Nanobody design against an Actinomycetes N-acetyltransferase

Target, N-acetyltransferase: MTSQGTEESGTSDVSVTNDEAGQQYTASLDGESVGTAAYERSGDSIVFTHTVVEPAAEGRGVGSALVRHALDEAREQQLTVVPKCQFVAAYIERHPEYQDLTN

Starting nanobody, numbered sequentially along the chain: EVQLQASGGGLVQAGGSLRLSCAASRSLLGVFFLGWYRQAPGKQRELVASIFDDGEIYYPDSVKGRFAISRDNAENTVYLQMNSLKPEDTAVYYCNTLSFNSRDFWGQGTQVTVSS

Modelled complex:
């Protein structure tokens, strides 16, 4: 049982950055790393390989924040997205604004 | 591992309503994605409602305004309210999740038949 104290009164702000040296996007809550979305660059393509969210941070929108941020950056960089990660693929299927990235 | 069981199907006249239930063997609070799908004979499985881990809900145009997804975390159950049913809604309906820290799998579906 989750305590009857609130987890949040609303959604916490999730911060996402691109760790280019590690080839992964990293999500943070309150300064703590809580998830990653790993990728590989291949020419003008970015291949998303897998996504991890810490168990304690599940249900707080971390996965969606990671994927949305990564896809927005891929668009800005005019990259073709290859969603080998099932989470990225599922997100794109339900967000038509990103479907043109997967040519 | 999450086991999902869809129920609540049946035969209904066009224009009628049904409410489907999907019971899970463990908590649904942390999943990335919860979805209802349907598959008619000879057709591919298609998504008809979903909720992401940020609370965003999606419906395709074919059901928007007629179907409503909801969930009861205390009962580990997801619902699909289907109104204004049409013969083309006839299908086996399934629920599924996508989770970061447990494996999901397709459970048995529930048949919905809409007579004209």
């Amino acid at each position: 049982m989750t305590s009857q104290g609130t987890e949040e009164s609303g959604t916490s702000d999730v911060s996402v950055t691109n760790d280019e040296a590690g080839q992964q996007y990293t999500a943070s809550l309150d300064g703590e790393s809580v998830g990653t979305a790993a990728y590989e660059r291949s020419g003008d393509s970015i291949v998303f390989t897998h996504t991890v969210v810490e168990p304690a941070a599940e249900g707080r929108g971390v996965g969606s924040a990671l994927v949305r941020h990564a896809l927005d950056e891929a668009r800005e960089q005019q990259l073709t997205v290859v969603p080998k990660c099932q989470f990225v693929a599922a997100y794109i299927e339900r967000h038509p604004e990103y479907q043109d990235l997967t040519n | 591992e999450v086991q999902l069981q869809a129920s609540g199907g049946g035969l209904v006249q066009a224009g009628g309503s049904l409410r489907l239930s999907c019971a899970a063997s463990r908590s649904l609070l942390g999943v990335f994605f919860l979805g209802w799908y349907r598959q008619a004979p000879g057709k591919q499985r298609e998504l008809v409602a979903s909720i992401f881990d940020d609370g965003e809900i999606y419906y395709p145009d074919s059901v928007k305004g007629r179907f409503a997804i909801s969930r009861d975390n205390a009962e580990n159950t997801v619902y699909l309210q289907m109104n204004s049913l049409k013969p083309e809604d006839t299908a086996v309906y399934y629920c599924n999740t996508l989770s970061f820290n447990s494996r999901d799998f397709w459970g048995q579906g529930t048949q919905v038949t809409v007579s004209s």

Nothing was measured experimentally; every structure and effect below was a computed prediction.

Trial 1. Changing the binder's phenylalanine 32 to asparagine, phenylalanine 52 to leucine and aspartate 53 to tyrosine gave a variant to drop, with far worse predicted binding. Phe32 (CDR1) and Phe52 (CDR2) had met target aromatics including Tyr91, while Asp53 had hydrogen-bonded to target Gly61, Gly63 and Ser64. The variant could not be placed reliably, and no single change could be blamed. The starting design remained the reference, the best so far and the basis for the next trial.

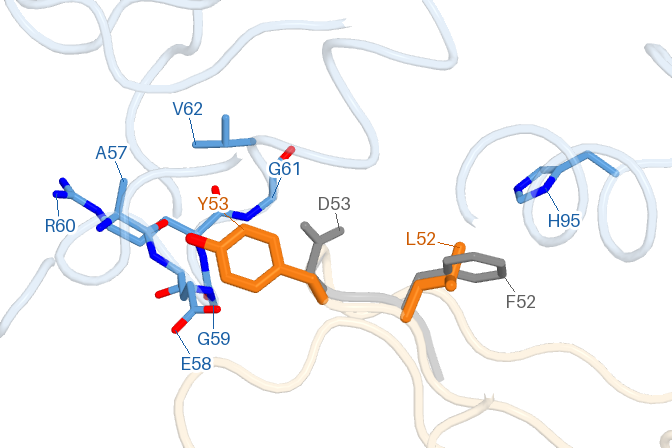
Aspartate 53 to tyrosine and phenylalanine 52 to leucine, overlaid on the earlier pose, with old side chains gray, new ones orange, and target Ala57 to Val62 and His95 blue. Dashes in these pictures mark polar contacts in a single prediction; the text follows the consensus of the predictions, so the two can differ.

Trial 2. Following isoleucine 57 to threonine, the target was predicted to be bound worse than by the reference. Neither CDR2 residue made a lasting target contact, so the effect was presumably indirect. Binder Asn101 lost contacts with target Val53 and Glu58, although CDR1 gained some.

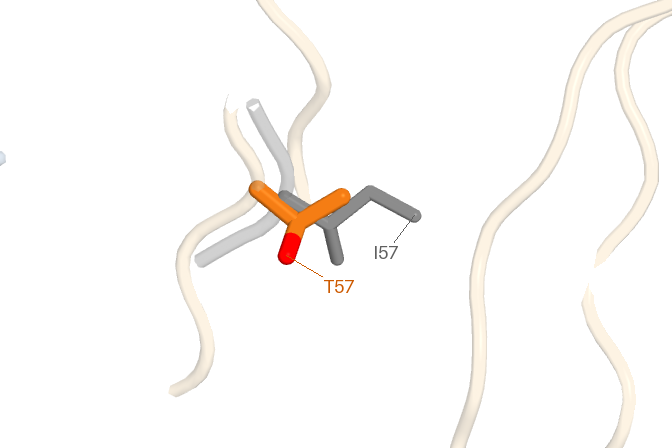
Isoleucine 57 to threonine, with no target residue close enough to draw.

Trial 3. The tyrosine 58 to valine variant was set against the reference, and its predicted binding was superior. In CDR2, Tyr58 had rested against target Arg94, whereas Val58 only grazed Arg94 and His95. Binder Phe32 gained packing with target Ser64, but the contacts did not clearly explain the improvement. This variant became the reference.

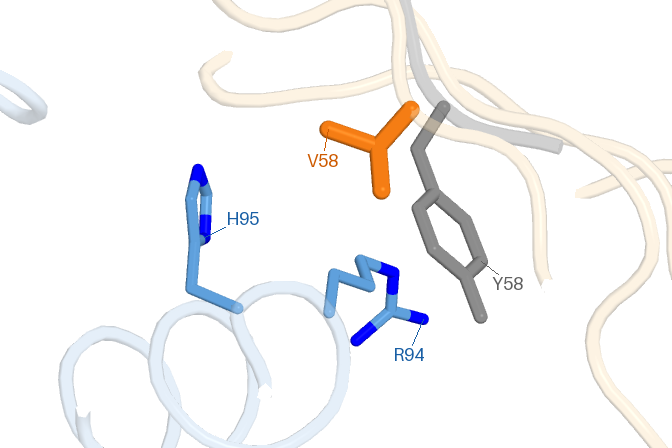
Tyrosine 58 to valine beside target Arg94 and His95.

Trial 4. Serine 99 to threonine versus the reference: predicted weaker. Both CDR3 residues only brushed target Phe87, but binder Phe32 lost its packing with target Tyr91. The branched side chain may have shifted the neighbouring loops.

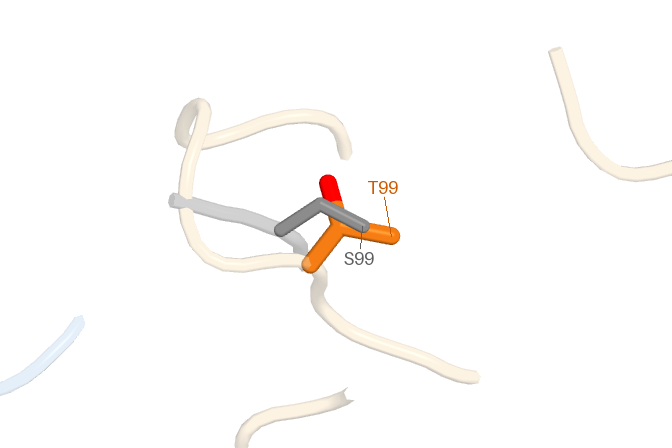
Serine 99 to threonine, with no target residue in drawing range.

Trial 5. With phenylalanine 33 to valine, asparagine 101 to arginine and serine 102 to glycine, affinity was expected to increase. In CDR1, Val33 kept contact with target Arg94 but gave up Ala90. In CDR3, Asn101 had touched target Pro55 and hydrogen-bonded to Val53 and Glu58; Arg101 instead paired its positive charge with Glu58. Gly102 made a backbone hydrogen bond to target Gln86 that serine had lacked. Elsewhere, binder Leu29, Ser50 and Asp53 gained hydrogen bonds to target Gly59, Arg94 and Val62, respectively. Credit could not be divided, and all three changes entered the reference.

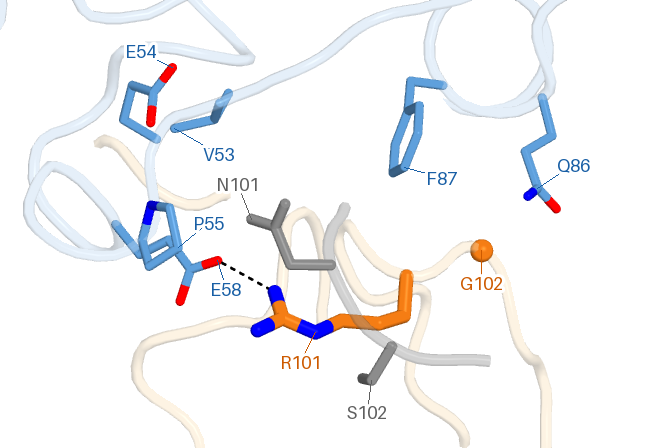
Asparagine 101 to arginine and serine 102 to glycine near target Val53, Glu58 and Gln86.

Trial 6. The valine 31 to phenylalanine variant was a keeper, predicted to bind better, and became the reference. Neither CDR1 residue touched the target consistently, suggesting an effect on loop shape. Binder Leu29 gained packing with target Gly59, and framework Tyr37 a hydrogen bond to target Glu93, while binder Phe32 and Phe100 lost contact with target Tyr91 and Gly63, respectively.

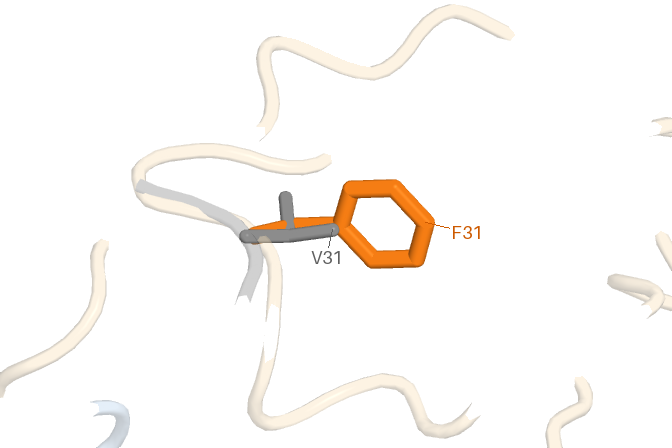
Valine 31 to phenylalanine, with no target residue near enough to show.

Trial 7. After glycine 102 to threonine, modelled binding was worse than the reference's. The backbone hydrogen bond to target Gln86 disappeared, as did the bond from binder Tyr37 to target Glu93. Serine had also failed to engage here, so glycine's flexibility probably let the backbone approach.

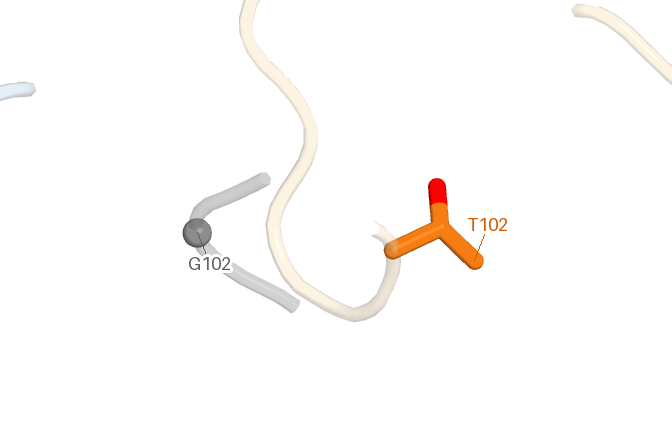
Glycine 102 to threonine, with the old binder overlaid on the new pose and no target residue close enough to draw.

Trial 8. Set against the reference, the phenylalanine 32 to aspartate variant was far inferior in predicted binding. The ring had lain against target Gly63, Ser64 and Phe87; with aspartate, no dependable binding arrangement emerged. Burying a charge on that helical surface was probably costly, on top of losing the ring.

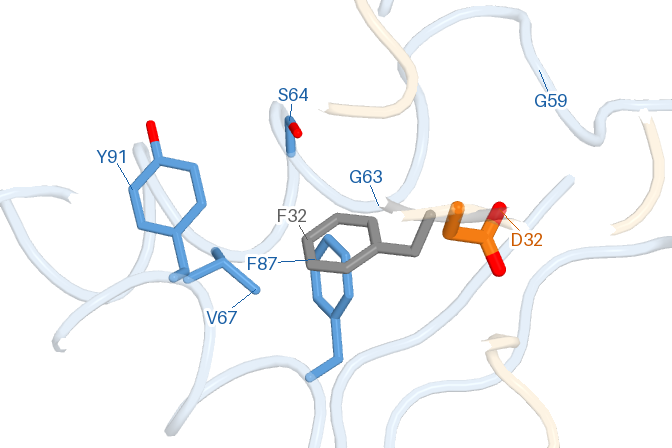
Phenylalanine 32 to aspartate among target Gly63, Ser64, Val67, Phe87 and Tyr91.

Trial 9. Leucine 98 to valine versus the reference: weaker, by prediction. In CDR3, Leu98 had packed against target Gln86 and Phe87, while Val98 only skimmed Gln86 and Ala90. Valine was greasy too, but apparently too short. Binder Leu29 also lost its hold on target Gly59.

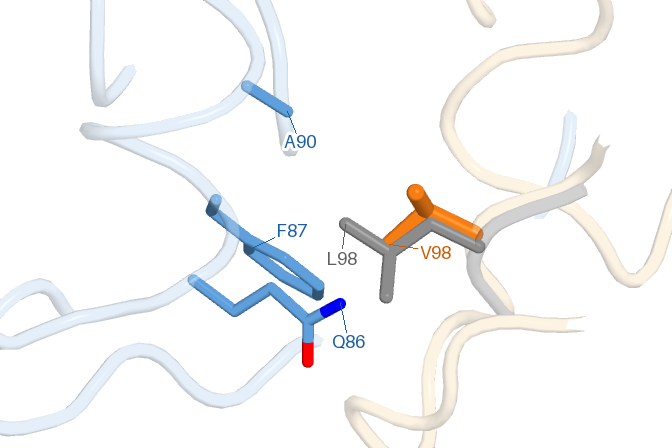
Leucine 98 to valine beside target Gln86, Phe87 and Ala90.

Trial 10. With glycine 30 to serine, valine 58 to threonine and glycine 102 to serine, affinity was expected to decrease. Position 30 stayed at the fringe of target Glu58. Val58 had by now settled against target Arg94, which Thr58 hardly reached, and Ser102 lost the bond to target Gln86. That loss echoed trial 7, though its share was not isolated.

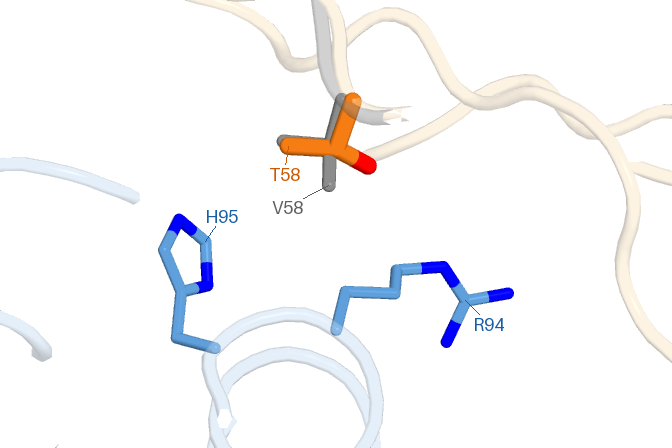
Valine 58 to threonine beside target Arg94 and His95.

Trial 11. The leucine 29 to isoleucine variant brought no predicted gain or loss and was not kept. In CDR1, Leu29 had packed against target Gly59 and shared a backbone hydrogen bond with it, whereas Ile29 merely grazed target Glu58 and Gly59. Those contacts appeared dispensable.

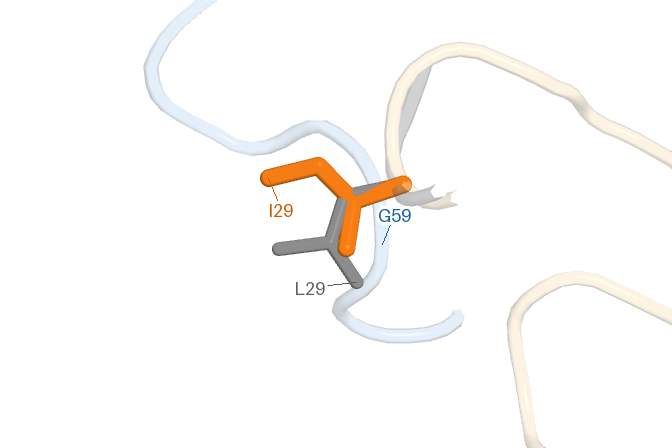
Leucine 29 to isoleucine beside target Gly59.

Trial 12. Following phenylalanine 52 to leucine, aspartate 53 to glutamate and phenylalanine 100 to leucine, the target was predicted to be bound worse than by the reference. Leu52 kept target Tyr91 and Arg94 but lost His95; Leu100 kept target Val53 and Glu58 but lost Phe87. Glu53 retained hydrogen bonds to target Val62, Gly63 and Ser64 but lost the backbone pairing with Gly61. Any of these losses could have contributed.

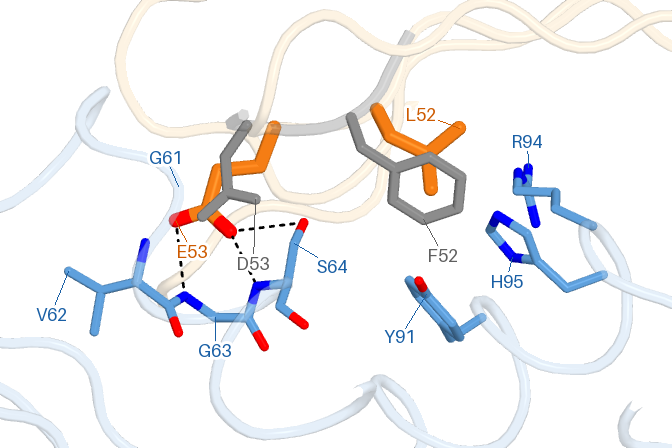
Aspartate 53 to glutamate and phenylalanine 52 to leucine near target Gly61 to Ser64, Tyr91, Arg94 and His95.

Trial 13. The phenylalanine 32 to serine variant was compared with the reference, and its computed binding was far inferior. Ser32 still touched target Phe87 but no longer Gly63 or Ser64, and surrounding contacts rearranged. Since serine was uncharged, losing the large nonpolar ring seemed damaging in itself.

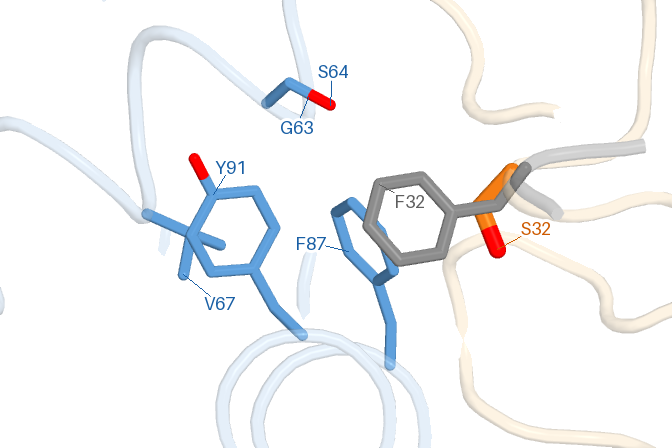
Phenylalanine 32 to serine among target Gly63, Ser64, Val67, Phe87 and Tyr91.

Trial 14. Arginine 101 to leucine versus the reference: predicted equivalent. Leu101 gave up both the salt bridge to target Glu58 and the hydrogen bond that Arg101 now made to the backbone of target Val53. These bonds apparently added little, perhaps because water competed for them. Arginine stayed.

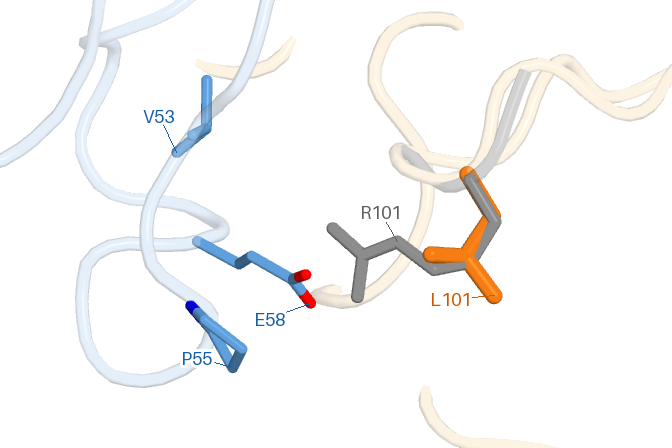
Arginine 101 to leucine near target Val53, Pro55 and Glu58.

Trial 15. With glycine 30 to serine, leucine 34 to valine and arginine 103 to glutamate, affinity was expected to stay put. Position 30 only brushed target Glu58, and positions 34 and 103 had no persistent target contact before or after. The reference was retained.

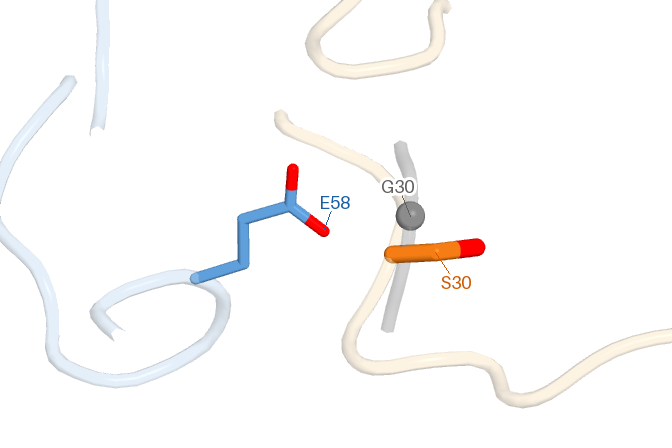
Glycine 30 to serine beside target Glu58.

Trial 16. The aspartate 54 to tyrosine variant was dropped, predicted to bind far worse. In CDR2, Asp54 had touched target Ser64 and formed a salt bridge with Arg68. Tyr54 lay against target Gly61 and Ser64 without that bridge, and binder Asp53 lost its backbone pairing with target Gly61. Both lost charge and added bulk may have mattered.

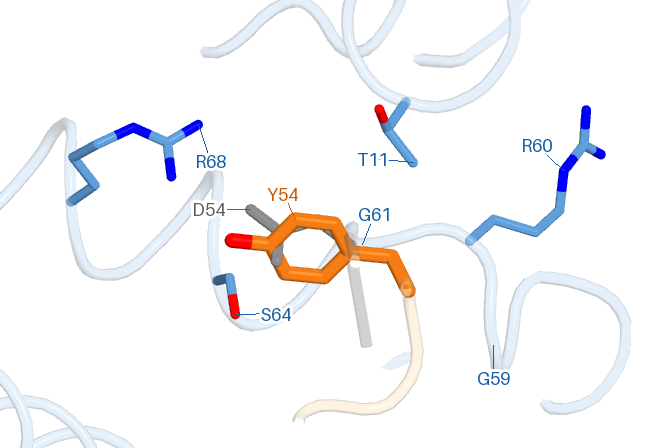
Aspartate 54 to tyrosine near target Gly61, Ser64 and Arg68.

Trial 17. After aspartate 53 to valine, leucine 98 to phenylalanine and arginine 101 to tyrosine, modelled binding was far worse than the reference's. No trustworthy placement was found. Valine could not supply Asp53's side-chain hydrogen bonds, a plausible cause, but effects of the new rings, replacing residues that had met target Phe87 and Glu58, could not be excluded.

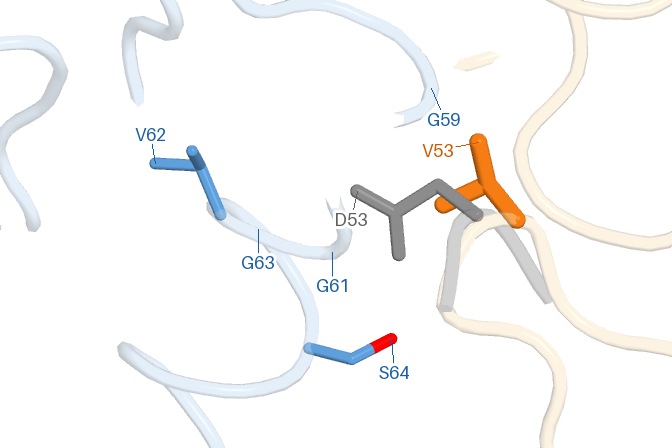
Aspartate 53 to valine near target Gly59 and Gly61 to Ser64.

Trial 18. The variant with serine 50 to glutamine, aspartate 53 to glutamate and valine 58 to arginine was set against the reference, and its predicted binding was far inferior. Gln50 lost serine's hydrogen bond to target Arg94, and framework Leu47 lost its packing there. Arg58 left target Arg94 for His95 and a salt bridge with Glu97. Glu53 bonded to more of the target backbone but lost the backbone-to-backbone bond with Gly61. The new polar contacts apparently did not offset these losses.

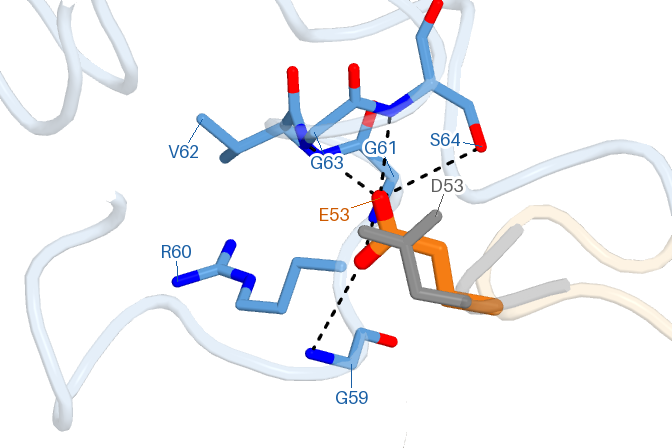
Aspartate 53 to glutamate beside target Gly59 to Ser64.

Trial 19. Leucine 29 to phenylalanine, aspartate 54 to tyrosine and serine 99 to aspartate versus the reference: predicted far weaker. Phe29 lost target Gly59, while Asp99, like serine, scarcely met target Phe87. Tyr54 again lacked the bridge to target Arg68, and binder Asp53 shed hydrogen bonds. Trial 16 suggested that Tyr54 alone could account for a large decline.

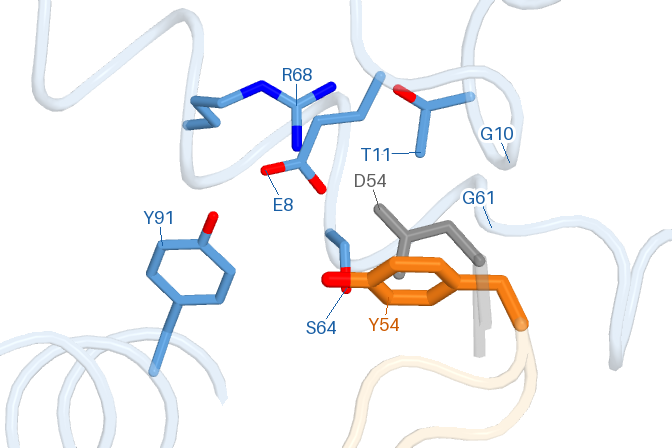
Aspartate 54 to tyrosine near target Gly61, Ser64, Arg68 and Tyr91.

The best design came from trial 6, carried Phe31, Val33, Val58, Arg101 and Gly102, and was predicted to bind far better than the start, with a confidently modelled interface.

Final sequence: EVQLQASGGGLVQAGGSLRLSCAASRSLLGFFVLGWYRQAPGKQRELVASIFDDGEIVYPDSVKGRFAISRDNAENTVYLQMNSLKPEDTAVYYCNTLSFRGRDFWGQGTQVTVSS

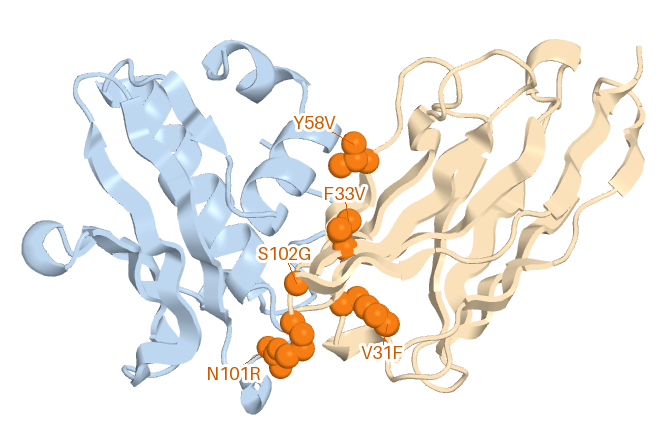
The final complex, with the target pale blue, the binder pale orange and side chains differing from the start as orange spheres.

The predictions favored large nonpolar binder side chains around target Phe87: phenylalanine at 32, leucine at 98 and, less certainly, phenylalanine at 100. They also favored two aspartates in CDR2. Asp54 paired with target Arg68, and Asp53 met the start of the target helix at Val62 to Ser64, where exposed backbone amides suit a carboxylate. Binder Val33, Tyr37, Leu47, Ser50, Phe52 and Val58 surrounded target Arg94, with valine preferred over tyrosine at 58. Positions 33, 50, 52, 53 and 100 were changed only in combination, so their individual preferences remained inferences.

The predictions further favored glycine at binder position 102, whose backbone reached target Gln86, and Phe31, Ile57 and Ser99 despite little or no direct contact. Positions 29, 30, 34, 101 and 103 tolerated some variation. The clearest things to avoid were a small polar or charged residue at 32 and tyrosine in place of the acid at 54, followed by shortening Leu98 or adding a side chain at 102.